Designing an antibody against an arginine-rich patch on a TonB C-terminal domain

Arginine poses a double problem for a binder. Its positively charged tip needs water or polar partners, while its carbon stem and flat faces can lie against nonpolar groups. The site considered here, on a TonB C-terminal domain-containing protein from Acidobacteriota, crowds several arginines together with a glutamate and some hydrophobic residues, across a helix and nearby loops. Every structure and binding effect below is computed, and none is measured.

The target sequence is: MKVDTEPPAPKPLLKPVSGGVLNGMAVSLPAPTYPETARRMRVSGIVEVDVIVDENGKVISAQALSGPSALRDVAVQAALRARFTPTKLSGQPVKISGRINYNFTLPR

The starting binder is an antibody Fv: VH: QVQLQETGGGLVQPGASMKLSCKASGFILTETLIYWVRQRPGQGLEWVAWINPEIGQTDYNDKVKGRATITRDTSSNTAYLQMSSLTSEDTAVYYCARDYYGMGYWGQGTTVTVSS VL: DIVLTQTPLTLPVSPGQRATISCRASQSLLENGKNYLQWYQQKPGQPPKLLVYWASKLASGVPARFSGSGSGTDFTLTIHPVEPEDFATYFCQQSYSARDTFGGGTKLEIK

Folding the sequences together gives this model.
Amino acid sequence: MKVDTEPPAPKPLLKPVSGGVLNGMAVSLPAPTYPETARRMRVSGIVEVDVIVDENGKVISAQALSGPSALRDVAVQAALRARFTPTKLSGQPVKISGRINYNFTLPR
Amino acid sequence: QVQLQETGGGLVQPGASMKLSCKASGFILTETLIYWVRQRPGQGLEWVAWINPEIGQTDYNDKVKGRATITRDTSSNTAYLQMSSLTSEDTAVYYCARDYYGMGYWGQGTTVTVSS
Amino acid sequence: DIVLTQTPLTLPVSPGQRATISCRASQSLLENGKNYLQWYQQKPGQPPKLLVYWASKLASGVPARFSGSGSGTDFTLTIHPVEPEDFATYFCQQSYSARDTFGGGTKLEIK
Repeated sequence: MKVDTEPPAPKPLLKPVSGGVLNGMAVSLPAPTYPETARRMRVSGIVEVDVIVDENGKVISAQALSGPSALRDVAVQAALRARFTPTKLSGQPVKISGRINYNFTLPR
Repeated sequence: QVQLQETGGGLVQPGASMKLSCKASGFILTETLIYWVRQRPGQGLEWVAWINPEIGQTDYNDKVKGRATITRDTSSNTAYLQMSSLTSEDTAVYYCARDYYGMGYWGQGTTVTVSS
Repeated sequence: DIVLTQTPLTLPVSPGQRATISCRASQSLLENGKNYLQWYQQKPGQPPKLLVYWASKLASGVPARFSGSGSGTDFTLTIHPVEPEDFATYFCQQSYSARDTFGGGTKLEIK
């Protein structure tokens, strides 16, 4: 019978590290397409998208928290295409939770 | 059949107020943006205001901002334009229009004359 | 605001000829492959009638002798052949911005 003498491996982080507002940390932040129906109806405003970014900087989860309902789906789709610099904690890449703000404005 | 009808025009004195109505039939008011557009005698078309009747959002031409209010009553399928401090520059035919890929449906217009 | 300049102010033509009306915008009306420019016809004592939306799309019930073209800042309404009922004033209008504007109008007159 073999006895395992290796020290226990550190437990991986199960919960993403909170990153706050992530807009300025993006390597790529694709603009959402302004939906034609929202544009025609003059719907504008900020959509706040809650995201989880994986260890490689890829957005793996996106959900709209606020903003006009007609704009939420395109904002979520844009957030899923965003890319970030991987964040490290003590040299180890970690998941980040945070928000991306999308400001939909109409030309004046 | 989609229709819009303006009422509330007439002769008014300078400094007075007016309230115009735009009654819609054949469609639900909240489905479209509603415009007020005016035309002074012998002049071109001028945007006055619009409303998104679903959410109540509005915008106004600078010439009327501060003295114009556009509202709606979804139960009567009617939009309204109220203006105060009227001057002779406000003398015009006032149209309401439905915007749905362009202004395809217009009322017949109501004439407002501000006497001098 | 976006300025729309129509030329000419008055256009004399004979029935059966081609009429060409220009609208120039002070900035591009193009976004996502769409040009936010409309054309309207107005006869005296009547409301305007929509002819063309998005620069080139013919509104329902509008005769095929009407066509719109152009992109960005320069737009054209063409009537060919001109019929007697086409003598009227024509306006362009932009919906690119939330603050709509109209051109000054072009009066199509019998020559």

HC and LC mark the binder's heavy- and light-chain residues, numbered sequentially along each chain. At the start, the heavy chain meets target R40, M41 and R42, while the light chain meets target E36, R39, R42 and the tail from L106 to R108. Each variant is made from, and compared with, the best design so far, called the current lead.

1. What does HC L33Y do in CDR-H1? Result: Predicted affinity falls sharply. The leucine rests against target M41 and R42, and with tyrosine the antibody cannot be placed reliably. The ring may be too large for this space. The starting design remains the current lead.

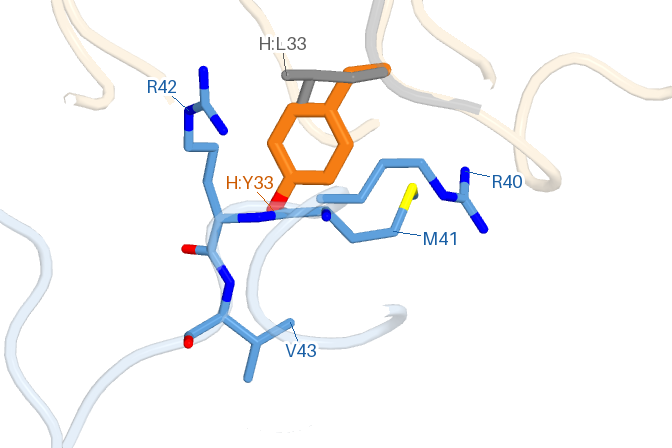
HC L33Y is overlaid on the earlier pose near target R40, M41, R42 and V43, with the old side chain gray, the new one orange and target residues blue. Here and below, any dashes link polar atoms that lie close in one sampled model; the text goes by what most predictions agree on, which may be fewer bonds.

2. How does LC Y36K fare in CDR-L1? Result: The mutation is predicted to be damaging. The tyrosine hydrogen-bonds to target E36 and lies against both E36 and R39. Lysine could in principle pair with the glutamate, but no dependable bound structure emerges to support that.

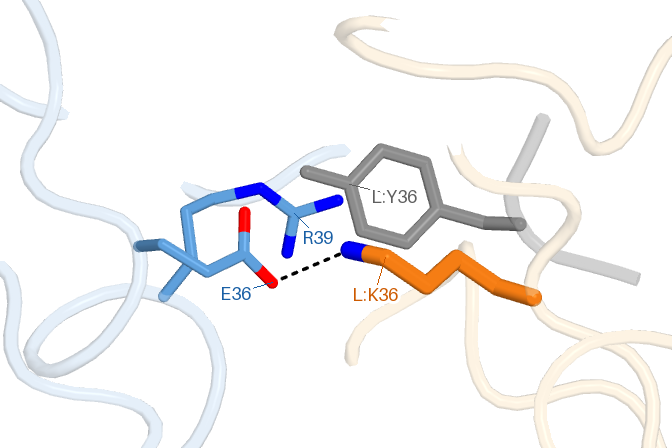
LC Y36K is shown with target E36 and R39.

3. What happens with LC A98I in CDR-L3? Result: Predicted affinity rises. The alanine touches target L106 and shares a backbone hydrogen bond with target P107. Isoleucine keeps both and also reaches target R42 and R108, while LC S97 gains a hydrogen bond to the R108 backbone. The larger side chain probably fills spare room beside the arginines. This variant becomes the current lead.

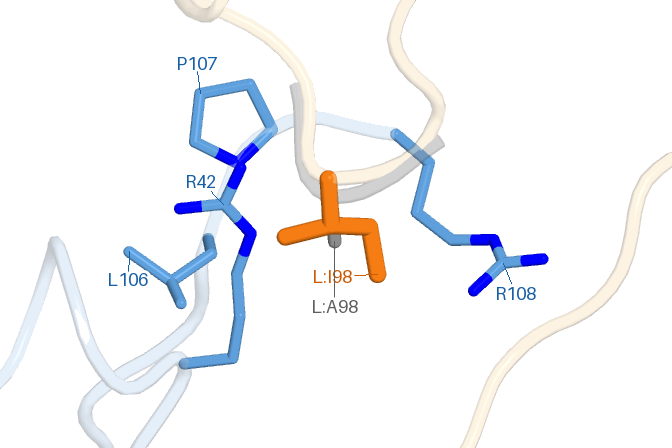
LC A98I is shown with target R42, L106, P107 and R108.

4. What follows from LC D100G, further along CDR-L3? Result: The variant is expected to be a much weaker binder. Glycine removes the carboxylate that forms a salt bridge with target R42, and it may also loosen the loop. Both explanations are inferences, since the variant's binding geometry is uncertain.

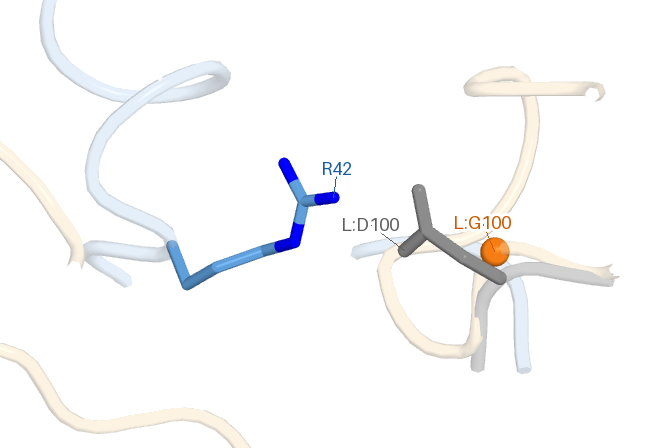
LC D100G is overlaid on the earlier pose beside target R42.

5. What does an amide do in place of a ring, with LC Y36Q? Result: The modelled interaction gets weaker. Glutamine loses the tyrosine's hold on target E36 and only grazes target R39, and LC W54 also loses contact with E36. Together with the lysine variant, this suggests that a flexible polar side chain cannot supply the ring's surface.

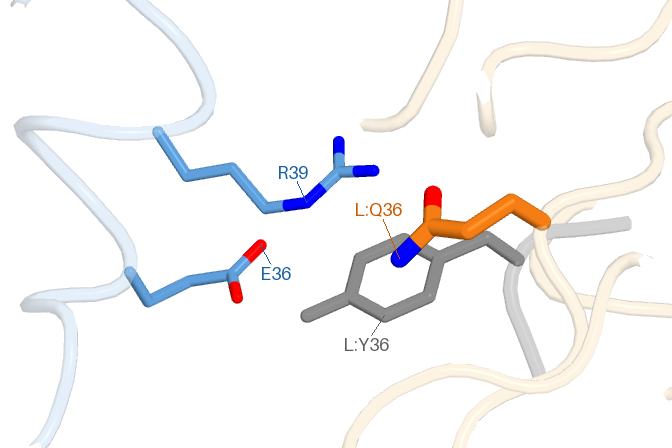
LC Y36Q appears beside target E36 and R39.

6. How does LC Y96W, an aromatic exchange in CDR-L3, compare? Result: It is predicted to be tolerated, with affinity about unchanged. Either ring lies against target P107, and the hydrogen bond to target R39 persists, coming as it does from the binder's backbone. The current lead keeps its tyrosine.

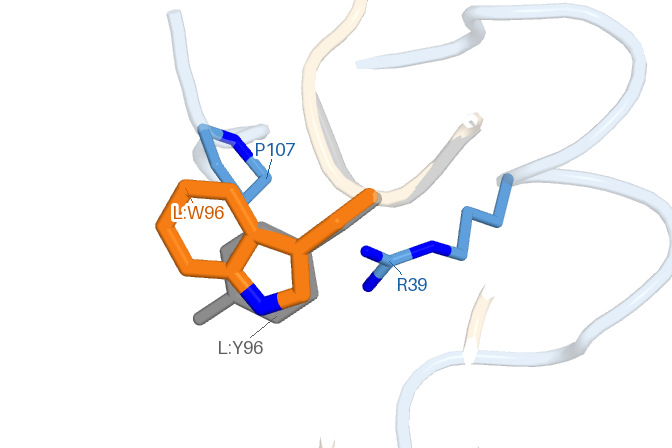
LC Y96W is drawn with target R39 and P107.

7. What is the effect of LC S95D, one position earlier? Result: The mutation is expected to enhance affinity. In the current lead, the serine only brushes target R39 and R42. Aspartate forms a salt bridge with target R40, the likely source of the gain. LC S97 also picks up contact with target P107, and the LC I98 backbone hydrogen-bonds to target R42. The current lead now carries LC S95D/A98I.

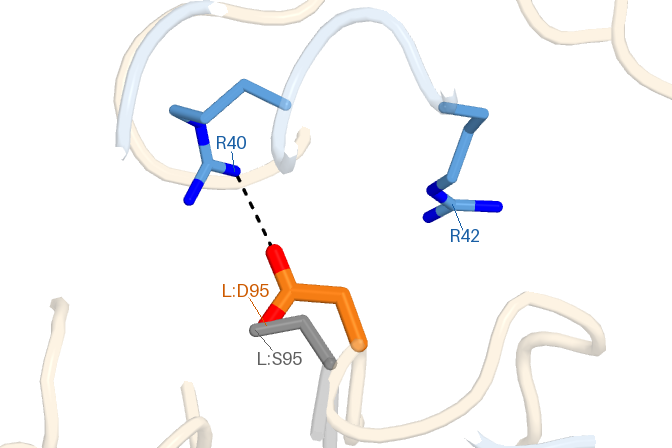
LC S95D is shown with target R40 and R42.

8. What happens when HC G102V in CDR-H3 joins LC I98P? Result: The pair is predicted to be severely damaging. No reliable complex emerges. The glycine sits at the edge of target R40, where valine may not fit. Proline lacks a backbone NH and could upset the isoleucine's hydrogen bonds to target R42 and P107, along with its nonpolar contacts. Neither mutation can be blamed alone.

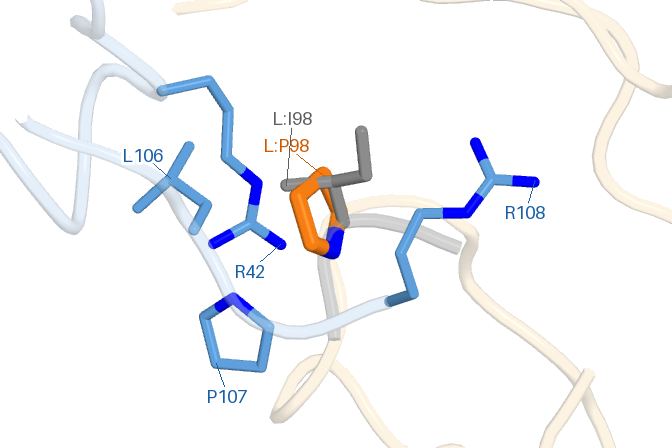
LC I98P is shown with target R42, L106, P107 and R108.

9. How does an acid fare in CDR-H1, with HC L33D? Result: The modelled interaction gets far weaker. As with tyrosine here, the bound arrangement is unresolved. Despite the nearby arginines, this position seems to need leucine's size and nonpolar character against target M41 and R42.

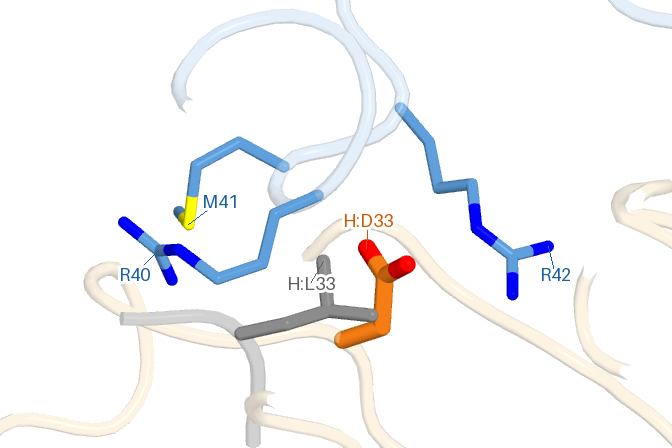
HC L33D appears with target R40, M41 and R42.

10. What does an added methyl group do in HC G102A? Result: Predicted affinity falls. Glycine hardly meets target R40, and alanine has no lasting target contact. Elsewhere, HC D99 and LC D95 lose their salt bridges to R40, and LC I98 loses its backbone bond to target R42. New links from the HC Y100 backbone to R40 and from LC K34 to target E36 apparently do not compensate. Glycine may permit the loop shape that brings the acids to R40.

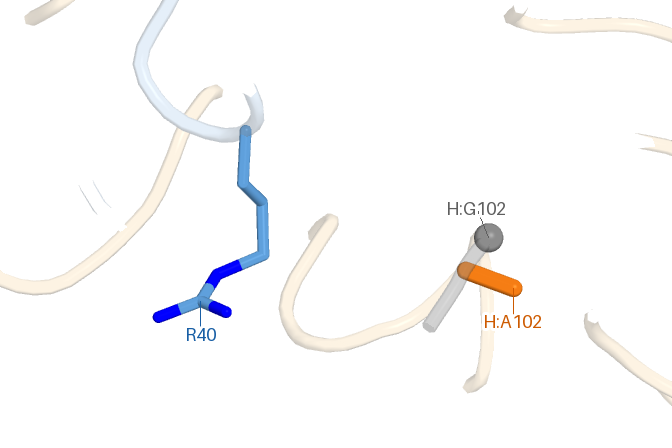
HC G102A is drawn beside target R40.

11. What comes of HC Y100D together with LC E31Y? Result: The combination is predicted to be advantageous. LC position 31 trades a salt bridge with target R39 for a ring that rests on target Y34 and hydrogen-bonds to its backbone. HC position 100 has no consistent target contact in either design, and LC I98 loses its backbone bond to target R42. The new tyrosine contact is a plausible explanation, but neither mutation is tested alone. Both enter the current lead.

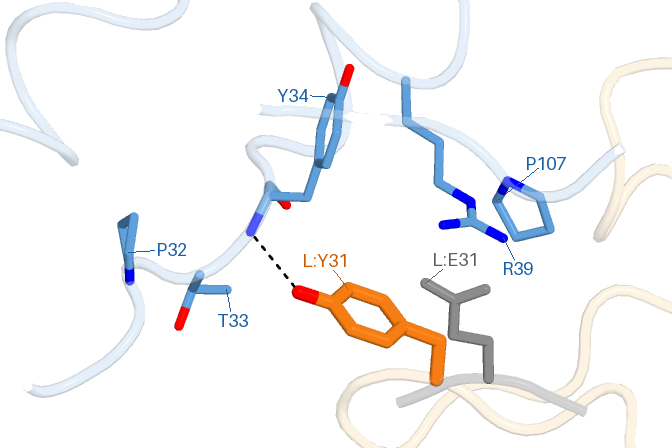
LC E31Y is shown with target P32, T33, Y34, R39 and P107.

12. How does HC T32L/N52W change things? Result: It is expected to reduce affinity greatly. The threonine only skims target M41, while the asparagine, in CDR-H2, hydrogen-bonds to the M41 backbone. The variant has no trustworthy placement, so crowding and loss of that bond are only possible causes.

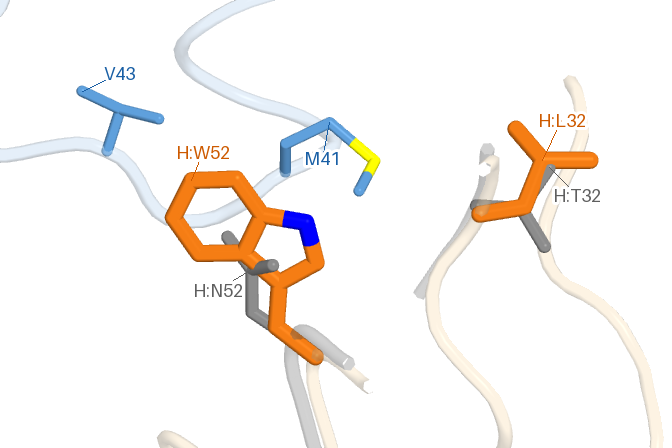
HC T32L/N52W is shown with target M41 and V43.

13. What about HC L33N with LC Y31H? Result: Predicted affinity falls steeply. Asparagine still touches target M41 and bonds to the target R40 backbone, but gives up leucine's contact with target R42. Histidine lies on target R39 instead of Y34. The salt bridges from HC D99 and LC D95 to R40 disappear, and LC Y36 no longer rests on target E36. CDR-H2 gains contacts with target M41, R42 and S44, suggesting a shifted but poorer fit.

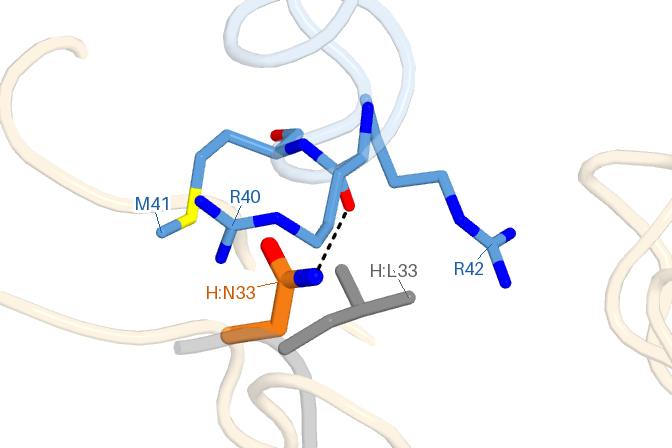
HC L33N appears with target R40, M41 and R42.

14. Where does HC Y101G with LC Y96H leave the design? Result: This variant is expected to be a weaker binder. Histidine preserves the contacts with target R39 and P107, whereas glycine loses most of the tyrosine's contact with target R40. That loss may outweigh new CDR-L1 contacts with target T33, E36 and R39, though the mutations are not separated.

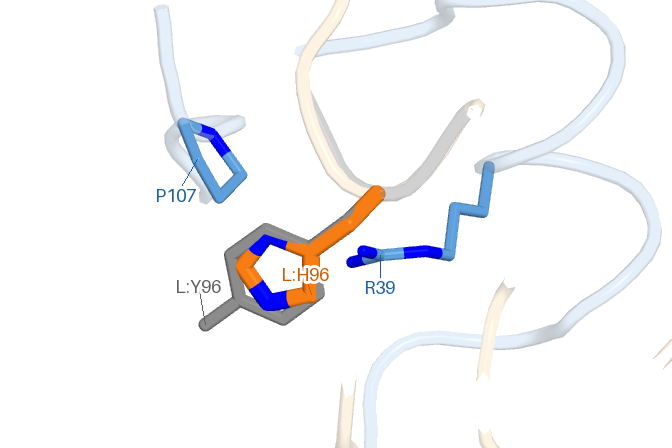
LC Y96H is drawn with target R39 and P107.

15. What happens with HC Y101L plus LC D95M? Result: The modelled interaction gets weaker. Leucine still lies against target R40, as the tyrosine does. Methionine cannot keep the aspartate's salt bridge to R40 and only brushes target R39 and R42. The missing charge is a reasonable suspect given variant 7, but the leucine may contribute.

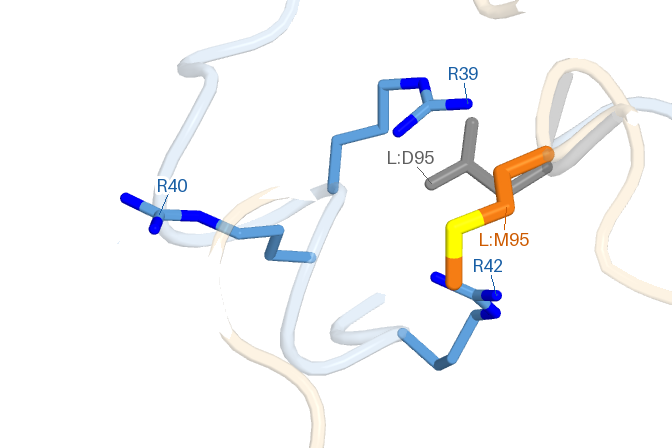
LC D95M is shown with target R39, R40 and R42.

16. How does HC D99Q fare alongside LC Y36H? Result: The pair is predicted to be highly damaging. Glutamine loses the salt bridge to target R40 and just grazes target R42, and the LC D95 bridge goes too. Histidine scarcely reaches target E36 and R39, and LC Y31 gains contact with R39 while losing its bond to the target Y34 backbone. Losses on both chains probably add up.

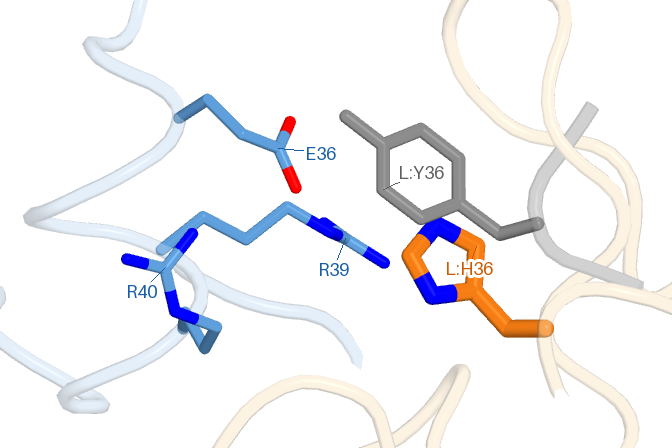
LC Y36H appears with target E36, R39 and R40.

17. What does LC S97D/I98M do beside the target's tail? Result: Predicted affinity falls by a wide margin. Aspartate touches target P107 and R108 as serine does, without forming a salt bridge. Methionine keeps isoleucine's tail contacts, but makes a backbone hydrogen bond to target R42 instead of resting against it. These modest changes do not explain so large a drop.

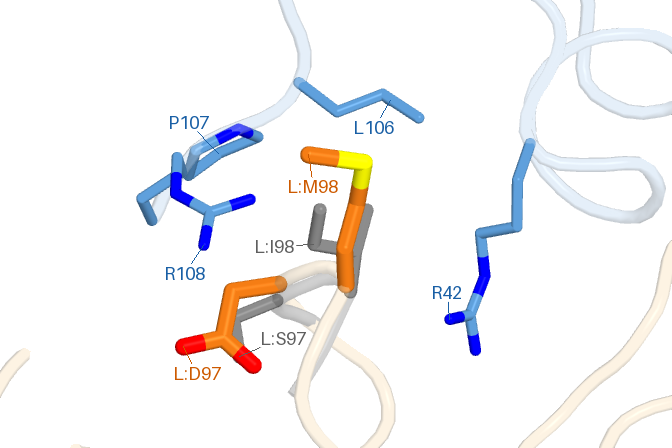
LC S97D/I98M is shown with target R42, L106, P107 and R108.

18. What is the effect of HC D99Y in CDR-H3? Result: It is expected to reduce affinity. Tyrosine lies against target R40 and R42 and hydrogen-bonds to R42, while HC Y101 gains a hydrogen bond to R40. However, R40 loses its salt bridges to both this position and LC D95. Charge pairing appears to be worth more here than the added neutral contacts.

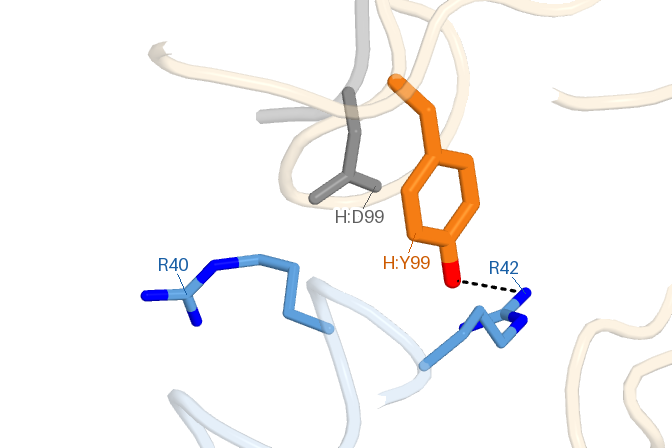
HC D99Y is drawn with target R40 and R42.

The best design overall is variant 11, which carries HC Y100D and LC E31Y/S95D/A98I. It is expected to be a much stronger binder than the starting antibody, and its interface is modelled with confidence.

Its sequence is: VH: QVQLQETGGGLVQPGASMKLSCKASGFILTETLIYWVRQRPGQGLEWVAWINPEIGQTDYNDKVKGRATITRDTSSNTAYLQMSSLTSEDTAVYYCARDDYGMGYWGQGTTVTVSS VL: DIVLTQTPLTLPVSPGQRATISCRASQSLLYNGKNYLQWYQQKPGQPPKLLVYWASKLASGVPARFSGSGSGTDFTLTIHPVEPEDFATYFCQQDYSIRDTFGGGTKLEIK

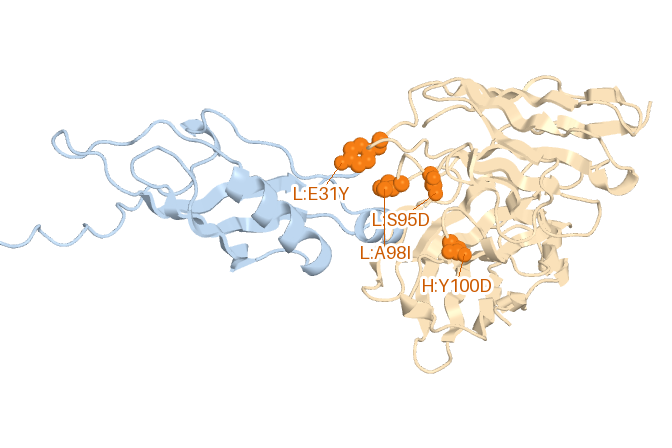
The whole final complex has the target in pale blue, the binder in pale orange and the side chains that differ from the start as orange spheres.

For this target, the predictions favor acids placed where they can pair with an arginine: HC D99 and LC D95 with target R40, and LC D100 with target R42. HC D59 also pairs with target R108, though no variant tests it. Being near an arginine is not enough, as HC L33D shows.

Around those charges, the predictions favor well-fitted nonpolar and aromatic side chains: leucine at HC 33 against target M41 and R42, isoleucine at LC 98 between R42 and the tail, and tyrosine at LC 36 across target E36 and R39. LC 96 accepts tyrosine or tryptophan against target P107. Support for LC Y31 on target Y34, HC Y101 on target R40 and HC N52 at the target M41 backbone is less direct, because it comes from paired mutations.

The predictions argue against a bulky or charged residue at HC 33, a flexible polar one at LC 36, and even a small addition to HC G102. They also disfavor giving up the salt bridges to target R40 or R42, and at R40 that holds even when new contacts appear in exchange.